The target is a DUF3768 domain-containing protein from Agrobacterium vitis, or possibly one domain of it.

Target sequence: METVPLPHGEAINFVNDCKRKSAKILGMELVYRRGGDLVLDNKNIVDFTMINYETRDWSSDADFLLRYLRDEGDHDALFVIVYE

Its binding site spans strands, loops and a helical surface. The binder is a nanobody of 126 residues, with binding loops CDR1, CDR2 and CDR3.

Starting design: QVQLQESGGGLVAAGGSLRLSCAASGNTDSIYSMGWYRQAPGKERELVASIFSLGYINYADSVKGRFTISRDNAKNTVYLAMASLKPEDTAVYYCAADVARGTLLSRRGRPPHYYWGQGTQVTVSS

Predicted structure:
Amino acid sequence: METVPLPHGEAINFVNDCKRKSAKILGMELVYRRGGDLVLDNKNIVDFTMINYETRDWSSDADFLLRYLRDEGDHDALFVIVYE
Amino acid sequence: QVQLQESGGGLVAAGGSLRLSCAASGNTDSIYSMGWYRQAPGKERELVASIFSLGYINYADSVKGRFTISRDNAKNTVYLAMASLKPEDTAVYYCAADVARGTLLSRRGRPPHYYWGQGTQVTVSS
């Protein structure tokens, strides 16, 4: 499943909701408005599923996203969150 | 369209240190992840460490606390600092890069790591 592109505050709310519901976050992608269009930022992707030979700690993945969004998240970006 | 060039391998005594480098060239604007894999003789290639453009870092359990991955975005280069090396770290180390293809992660349906370097030998003597 994936969200629509979410504004910064809505992305934080969604990640918090995923933590509360024990939903797995698989990754996040950034999308920008460019000339009235939405453009995927191909550089700013995280994929938590790439490197997991262990039991996945999805709560830890959500905590990373919350820290990123609060500390470094670009308020001009929209965020697509992929979840299960 | 992405080329990866590793360097920094060699022979080192157990307990020693090495630093691997991987420079990416070509169409690097779509690289969202770079990492290191290794393959010992008779074994399958295994992930060692990876780093994402958003700053998320993963390590294999066998190297946590001994290896450090880092990135210099200005040079499109990733590094693997290897300390406290053991004979079981002996392998060919490969740089890998994953690029976006304009689709969401859940819809890609393909394995990651679409570009590989040629590999650099690391040999740890007892």
């Amino acid at each position: 499943m994936e969200t629509v592109p979410l504004p910064h505050g809505e992305a934080i709310n969604f990640v918090n909701d995923c933590k509360r519901k024990s939903a797995k976050i698989l990754g996040m992608e950034l999308v920008y408005r460019r000339g009235g269009d939405l453009v995927l930022d191909n550089k700013n992707i995280v994929d938590f599923t790439m490197i997991n030979y262990e039991t996945r700690d999805w709560s830890s993945d959500a905590d990373f996203l919350l820290r990123y969004l609060r500390d470094e998240g670009d308020h001009d970006a929209l965020f697509v969150i992929v979840y299960e | 369209q992405v080329q990866l060039q590793e360097s920094g391998g060699g022979l080192v005594a157990a307990g020693g240190s090495l630093r691997l480098s991987c420079a990416a060239s070509g169409n690097t604007d779509s690289i969202y992840s770079m990492g290191w894999y290794r393959q010992a003789p008779g074994k399958e290639r295994e992930l060692v460490a990876s780093i994402f453009s958003l700053g998320y870092i993963n390590y294999a359990d066998s190297v946590k606390g001994r290896f450090t991955i880092s990135r210099d975005n200005a040079k499109n280069t990733v590094y693997l600092a290897m300390a406290s090396l053991k004979p079981e770290d002996t392998a060919v180390y490969y740089c890998a890069a994953d690029v976006a293809r304009g689709t969401l992660l859940s819809r890609r349906g393909r394995p990651p790591h679409y570009y590989w370097g040629q590999g650099t030998q690391v040999t740890v003597s007892s």

Numbering runs sequentially along each chain, without an antibody scheme. All structures and effects on binding here are computed estimates, untested by experiment. Each trial swaps binder residues in the best design so far.

Trial 1 makes the swap Leu54Ile in CDR2 of the starting design, which has no reliable pose from which to read contacts. How does predicted affinity change?

Result: Predicted affinity rises, and the swap is carried forward. Binder Ile54 rests against target Val46, Phe64 and Tyr68. Isoleucine branches closer to the backbone than leucine, a shape that may fit this hydrophobic patch better.

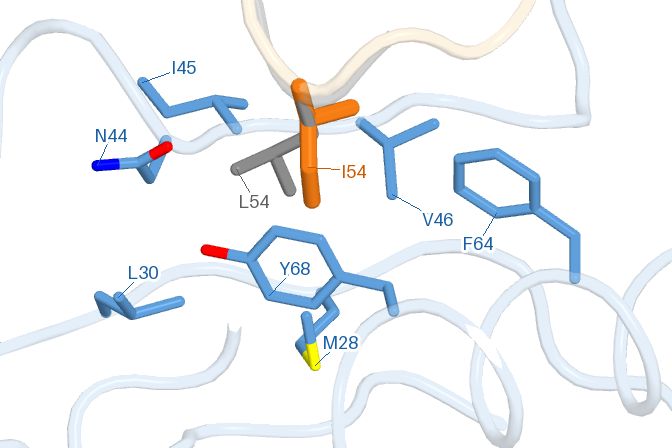
Leu54Ile near target Val46, Phe64 and Tyr68, with the old side chain gray, the new one orange and target residues blue. Here and below, any dashes link polar atoms that lie close in one sampled model; only those that persist from model to model count as bonds in the text.

Trial 2 makes Tyr56Leu in CDR2. The tyrosine lies against target Val46, Phe48 and Phe64 and hydrogen-bonds to target Arg56 and Asp61. Is this variant a predicted improvement?

Result: No, it is a predicted step backward. The pose shifts, the leucine meets target Phe48, Ile51 and Phe64, and binder Leu47 loses target Met50 and Ile51. A flat aromatic ring probably fills this spot better than a branched chain.

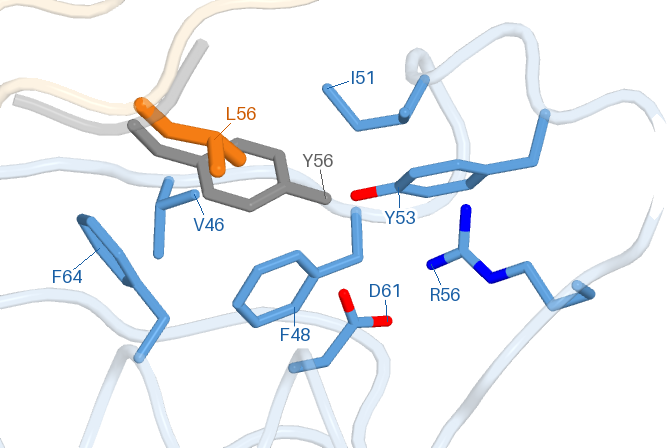
Tyr56Leu near target Val46, Phe48, Ile51 and Phe64.

Trial 3 combines Tyr32Trp, Arg107Asn, Arg110Lys and Pro112Phe. Binder Tyr32 contacts target Lys43 and Ile45, binder Arg107 forms a salt bridge with target Glu2, and the others make no lasting contact. Should we expect a stronger binder or a weaker one?

Result: A far weaker one is predicted, with no reliable pose. The larger tryptophan may crowd the target, but the four effects cannot be separated.

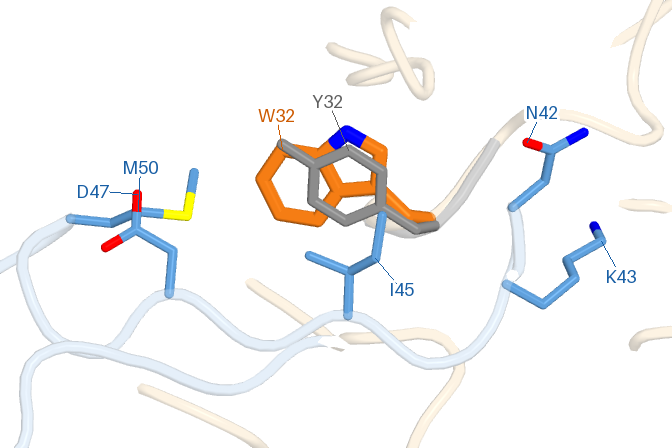
Tyr32Trp laid onto the earlier design's pose, near target Lys43, Ile45 and Met50.

Trial 4 makes Thr28Glu, Phe52Tyr, Ser53Thr and Tyr56Gly. Binder Thr28 grazes target Lys43, and binder Ser53 leans on it. Binder Phe52 covers target Val46, Asp47 and Met50, while binder Tyr56 meets target Val46, Phe48 and Phe64. Does the variant still hold on as well?

Result: No, its modeled hold is much poorer and its placement uncertain. Glycine removes the whole ring and loosens the backbone, making it a plausible but unproven cause.

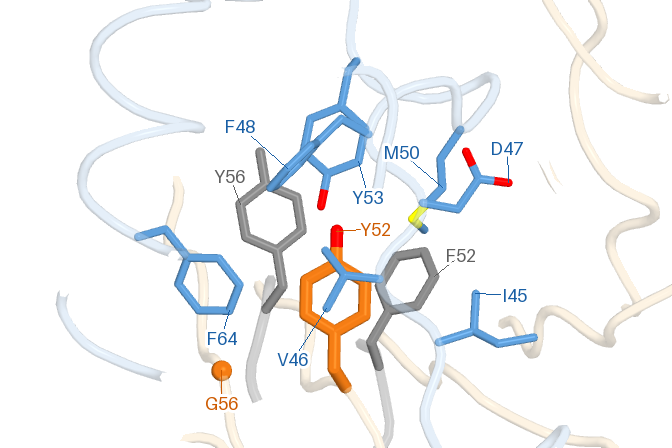
Phe52Tyr and Tyr56Gly near target Val46, Asp47, Phe48 and Phe64.

Trial 5 makes Tyr32Arg, Ser53Thr, Tyr56Trp and Arg108Thr. The first two positions touch target Lys43, the third sits against target Phe48 and Phe64, and the fourth brushes target Glu29 and Ile45. Is the variant expected to keep, gain or lose binding?

Result: It is expected to lose a great deal, and no clear pose emerges. Arginine beside the target's lysine could bring repulsion, and tryptophan could be too bulky, though neither is tested alone.

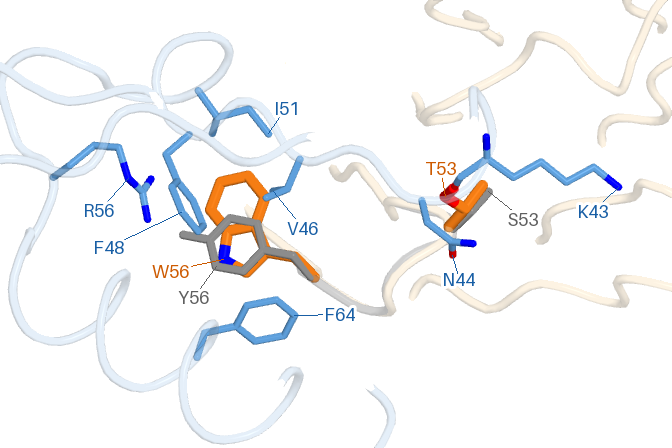
Tyr56Trp and Ser53Thr near target Lys43, Val46, Phe48 and Phe64.

Trial 6 makes only Tyr56Arg, replacing the ring that contacts target Val46, Phe48 and Phe64. What happens to predicted affinity?

Result: Predicted affinity falls sharply, leaving no dependable pose. A positive charge is probably ill suited to this hydrophobic surface, especially with target Arg56 nearby.

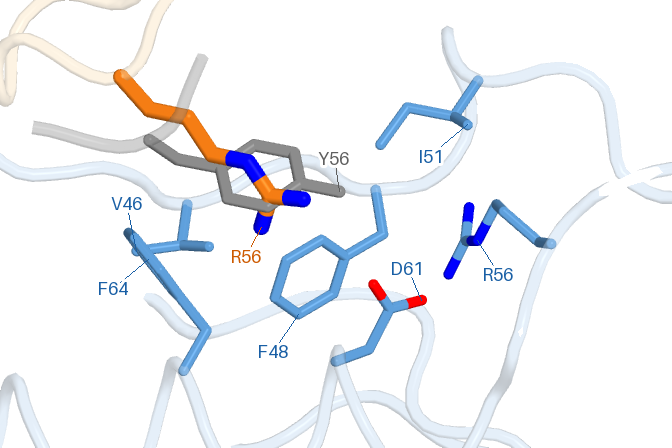
Tyr56Arg near target Phe48, Arg56, Asp61 and Phe64.

Trial 7 combines Tyr32Asn, Tyr56Leu, Ile57Leu and Thr103Phe. The tyrosines occupy the patches around target Ile45 and Phe48, respectively. Binder Ile57 has no stable contact, and binder Thr103 skims target Glu29 and Leu40. Does this improve on the best design so far?

Result: No, it is a large predicted step backward, without a settled pose. Tyr56Leu already hurts by itself, and the other swaps appear to deepen the loss.

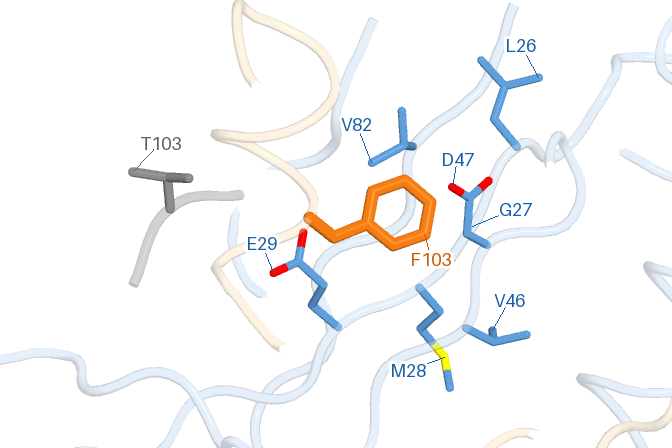
Thr103Phe laid onto the earlier design's pose, near target Gly27, Met28 and Glu29.

Trial 8 makes Tyr32Ile, Phe52Tyr, Arg110Asp and His113Ala. Binder Tyr32 touches target Lys43 and Ile45, binder Phe52 touches target Val46, Asp47 and Met50, and the others have no regular partner. Is the variant stronger or weaker?

Result: It is modeled as a weaker binder. The new tyrosine hydrogen-bonds to the backbone of target Asp47 but loses target Met50, and the isoleucine keeps only target Ile45. The lost packing may outweigh this bond and the contacts gained elsewhere.

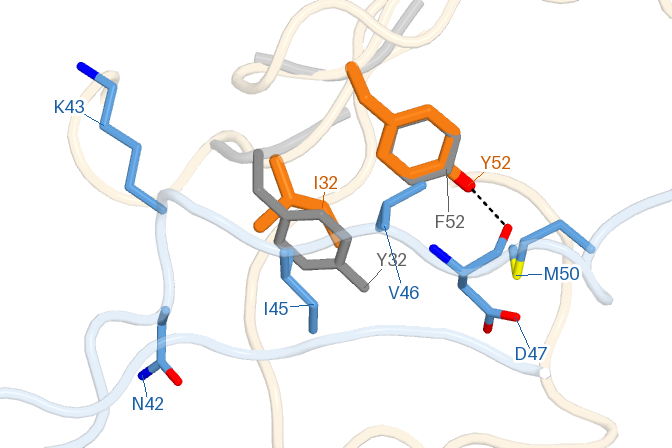
Phe52Tyr and Tyr32Ile near target Lys43, Ile45, Asp47 and Met50.

Trial 9 makes Asp29Ile, Phe52Trp and Ala100Gly. The aspartate grazes target Asn42 and Lys43, the phenylalanine covers target Val46, Asp47 and Met50, and the alanine meets target Asn42. Does the nanobody hold on as well as before?

Result: No, it is predicted to hold far less well, with no trustworthy pose. Tryptophan may overfill the phenylalanine's space, although the other swaps could contribute.

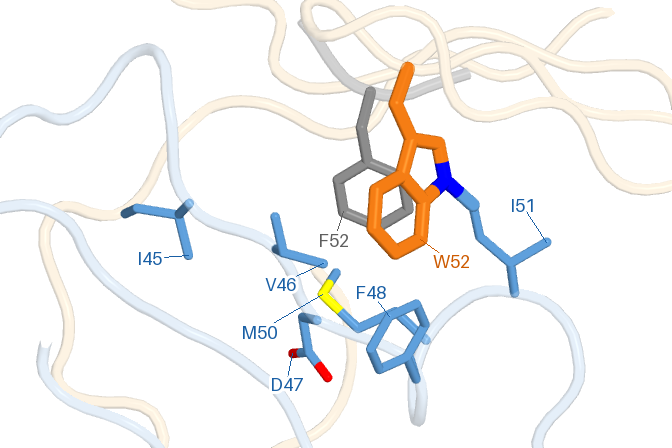
Phe52Trp near target Val46, Asp47 and Met50.

Trial 10 combines Gly55Lys, Tyr56Gln and Arg110Leu. The glycine just reaches target Phe64, the tyrosine lies on target Val46, Phe48 and Phe64, and the arginine has no steady partner. Should binding be kept, gained or lost?

Result: A heavy loss is predicted, and the pose becomes uncertain. Polar and charged side chains probably cover this hydrophobic patch poorly.

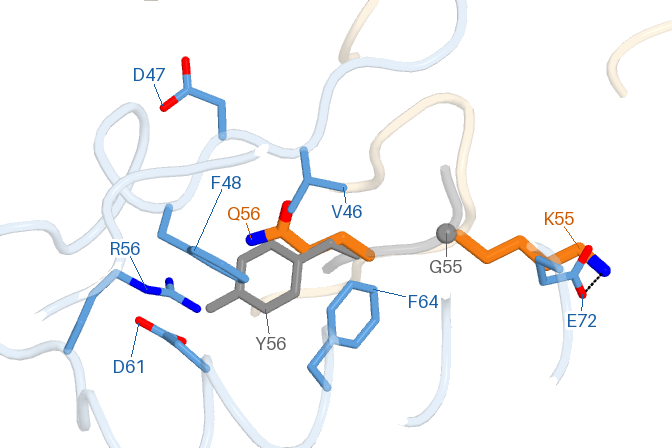
Tyr56Gln and Gly55Lys near target Val46, Phe48 and Phe64.

Trial 11 makes Ser33Ile in CDR1, where the serine lightly touches target Met50. How does predicted affinity respond?

Result: Predicted affinity holds about steady, and the swap is not kept. The isoleucine settles against target Met50, but the pose shifts and binder Leu47 loses that same residue. The backbone hydrogen bond to target Glu29 passes from binder Leu105 to binder Leu104. Gains and losses seem to cancel.

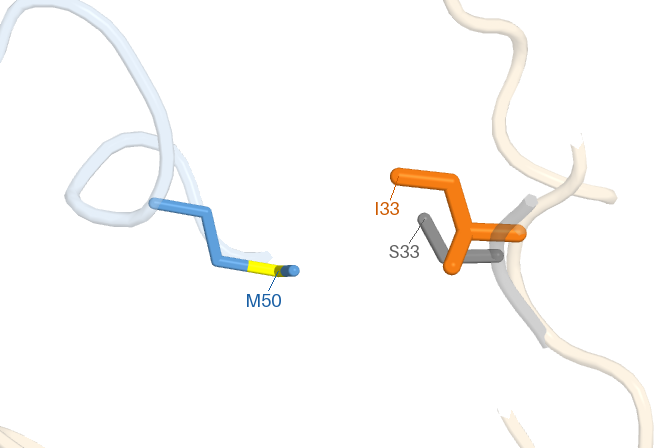
Ser33Ile beside target Met50.

Trial 12 makes Ile31Val in CDR1, at a residue with a backbone hydrogen bond to target Lys43. Is this variant an improvement?

Result: No, it is predicted to be on par, so isoleucine stays. Valine preserves the bond, as one might expect when the contact runs through the backbone and the side chain changes little.

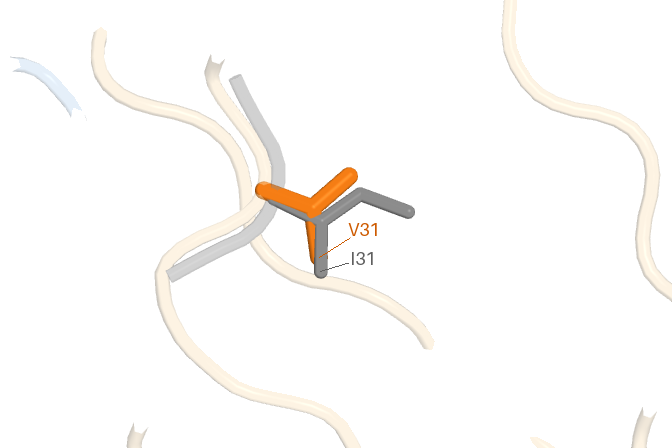
Ile31Val, with no target residue close enough to be drawn.

Trial 13 combines Ile31Tyr, Ser53Thr, Tyr56Phe and Arg108Leu. The first two positions contact target Lys43. Binder Tyr56 sits on its hydrophobic patch and bonds to target Arg56 and Asp61, while binder Arg108 brushes target Glu29 and Ile45. Is this a stronger binder or a weaker one?

Result: A far stronger one is predicted, and all four swaps are carried forward. Binder Phe56 keeps target Val46, Phe48 and Phe64 without the hydrogen bonds, suggesting that the ring is what matters. Binder Leu108 nestles against target Leu26, Asp47 and Val82, and binder Leu104 gains target Gly27, Met28 and a backbone bond to Glu29. Binder Thr53 stays on target Lys43, which binder Tyr31 only grazes. Better hydrophobic coverage by CDR3 is a plausible explanation, but no single swap can take the credit.

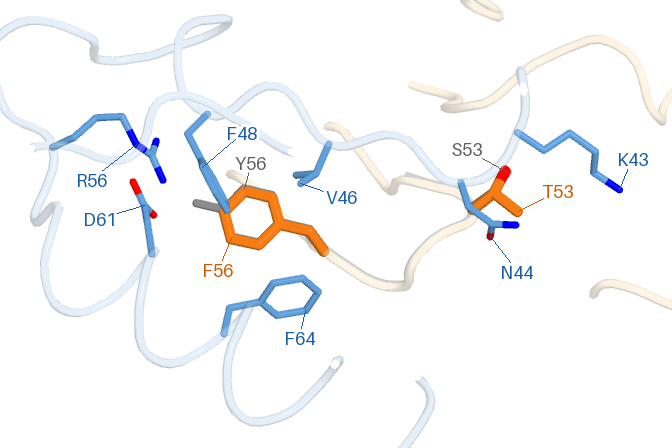
Tyr56Phe and Ser53Thr near target Lys43, Val46, Phe48 and Phe64.

Trial 14 makes Tyr59Trp, Ala100Gln and Arg107Lys. The tyrosine has a backbone hydrogen bond to target Asn52, the alanine meets target Asn42, and the arginine now skims target Ile45 and Asp47. Do we expect binding to be kept, gained or lost?

Result: Some loss is expected. The backbone bond survives, but the glutamine contacts target Ile45 instead of Asn42, and the lysine finds no lasting partner. Binder Leu104 loses target Ile45, so the longer glutamine may be competing for that surface.

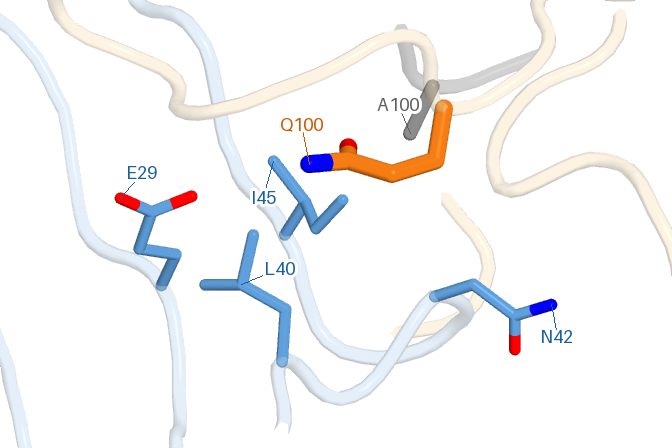
Ala100Gln near target Leu40, Asn42 and Ile45.

Trial 15 makes Ser33Val, Asn58Ala and Leu105Ala. The serine currently has no stable contact, the asparagine touches target Ile51 and hydrogen-bonds to target Arg56, and the leucine lies against target Glu2 and Val82. Does the variant still hold on as well?

Result: Yes, and it is predicted to hold even better, so all three swaps are kept. Binder Val33 gains target Met50, binder Ala58 retains target Ile51, and binder Ala105 retains target Glu2. Binder Ile54 also picks up target Ile45. The added hydrophobic packing may more than repay the lost contacts, though the gain belongs to the group.

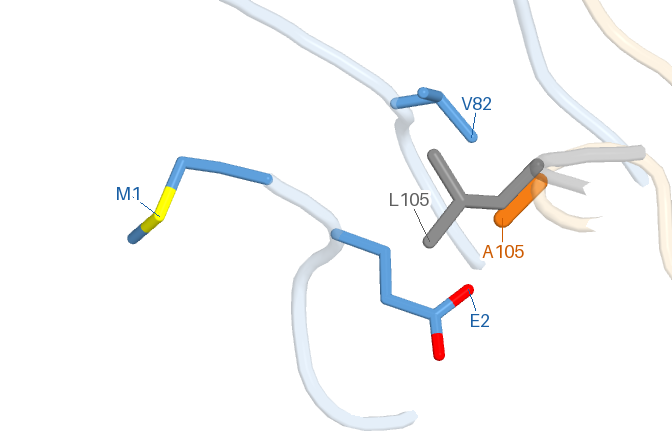
Leu105Ala near target Met1, Glu2 and Val82.

Trial 16 combines Tyr32Leu, Phe56Glu and Thr103Ile. The tyrosine covers target Lys43, Ile45 and Met50, the phenylalanine covers target Val46, Phe48 and Phe64, and the threonine grazes target Glu29 and Leu40. Which way does predicted affinity move?

Result: Predicted affinity falls steeply, with no reliable pose. Removing two interface rings and putting a charge against a hydrophobic patch probably accounts for much of this.

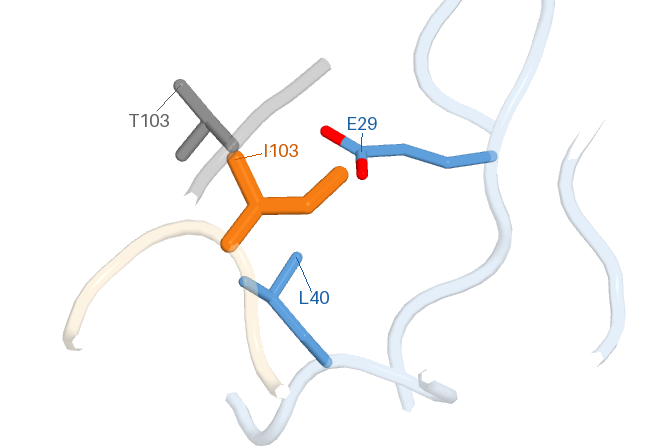
Thr103Ile laid onto the earlier design's pose, near target Glu29 and Leu40.

Trial 17 makes Ile54Leu, Phe56Ile, Thr103Phe and Arg107Gly. Binder Ile54 contacts target Asn44, Ile45, Val46, Phe64 and Tyr68, binder Phe56 covers the adjoining patch, and the other two lightly touch the area around target Glu29. Is this an improvement over the best design so far?

Result: No, it is a large predicted setback, with no clear placement. Disturbing both CDR2 anchors is a likely cause, although the CDR3 swaps may share the blame.

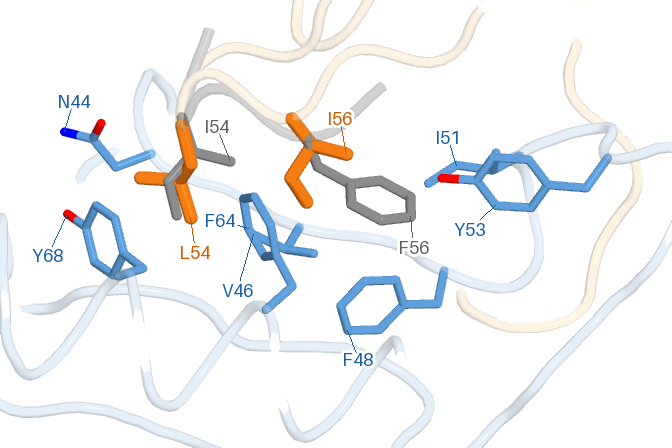
Ile54Leu and Phe56Ile near target Val46, Phe48, Phe64 and Tyr68.

Trial 18 makes Thr28Ile, Ile54Leu, Arg107Gly and Leu108Arg. Binder Thr28 grazes target Lys43, and binder Arg107 grazes target Glu29 and Ile45. Binder Ile54 bridges target Val46 and Phe64, while binder Leu108 rests on target Leu26, Asp47 and Val82. Is the variant stronger or weaker?

Result: It is predicted to be weaker. Binder Leu54 loses target Phe64, binder Arg108 only brushes target Leu26 and Val82, and the other new residues make no lasting contact. This fits the earlier preference for isoleucine at binder position 54 and suggests that 108 benefits from being hydrophobic.

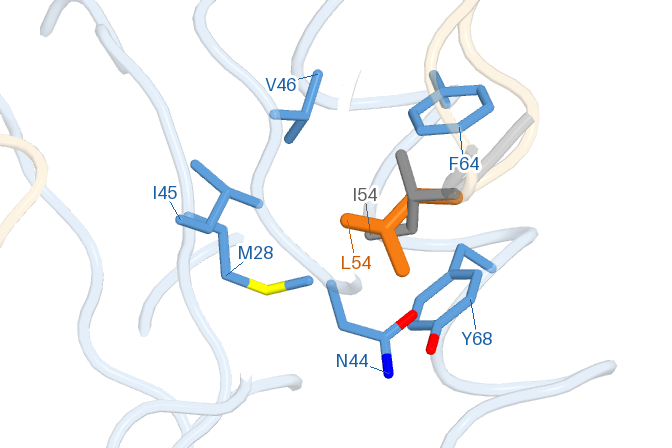
Ile54Leu near target Ile45, Val46, Phe64 and Tyr68.

The best design overall comes from trial 15. It carries Ile31Tyr, Ser33Val, Ser53Thr, Leu54Ile, Tyr56Phe, Asn58Ala, Leu105Ala and Arg108Leu, has a confidently modeled interface, and is predicted to bind far better than the start.

Final design: QVQLQESGGGLVAAGGSLRLSCAASGNTDSYYVMGWYRQAPGKERELVASIFTIGFIAYADSVKGRFTISRDNAKNTVYLAMASLKPEDTAVYYCAADVARGTLASRLGRPPHYYWGQGTQVTVSS

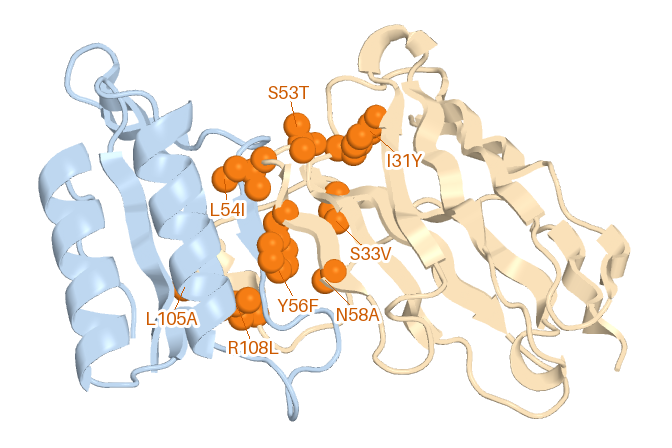
The whole final complex, with the target pale blue, the binder pale orange and side chains that differ from the start as orange spheres.

What, then, does this target want? The predictions favor a hydrophobic CDR2, with the binder's branched Ile54 against target Val46, Phe64 and Tyr68, its aromatic Phe56 against target Val46, Phe48 and Phe64, and its Phe52 over target Asp47 and Met50. Positions 54 and 56 have the clearest support, since each is tested alone.

Around that core, the favored design puts binder Tyr32 and Val33 on target Met50, and binder Leu104 and Leu108 on the strands bearing target Leu26, Met28 and Val82. Backbone hydrogen bonds to target Glu29, Lys43 and Asn52 complete the fit.

The predictions argue against charge or the loss of the ring at binder position 56, and against leucine at 54. More tentatively, since these swaps come in groups, they disfavor replacing binder Tyr32, enlarging binder Phe52, changing binder Ala100, or returning arginine to binder position 108.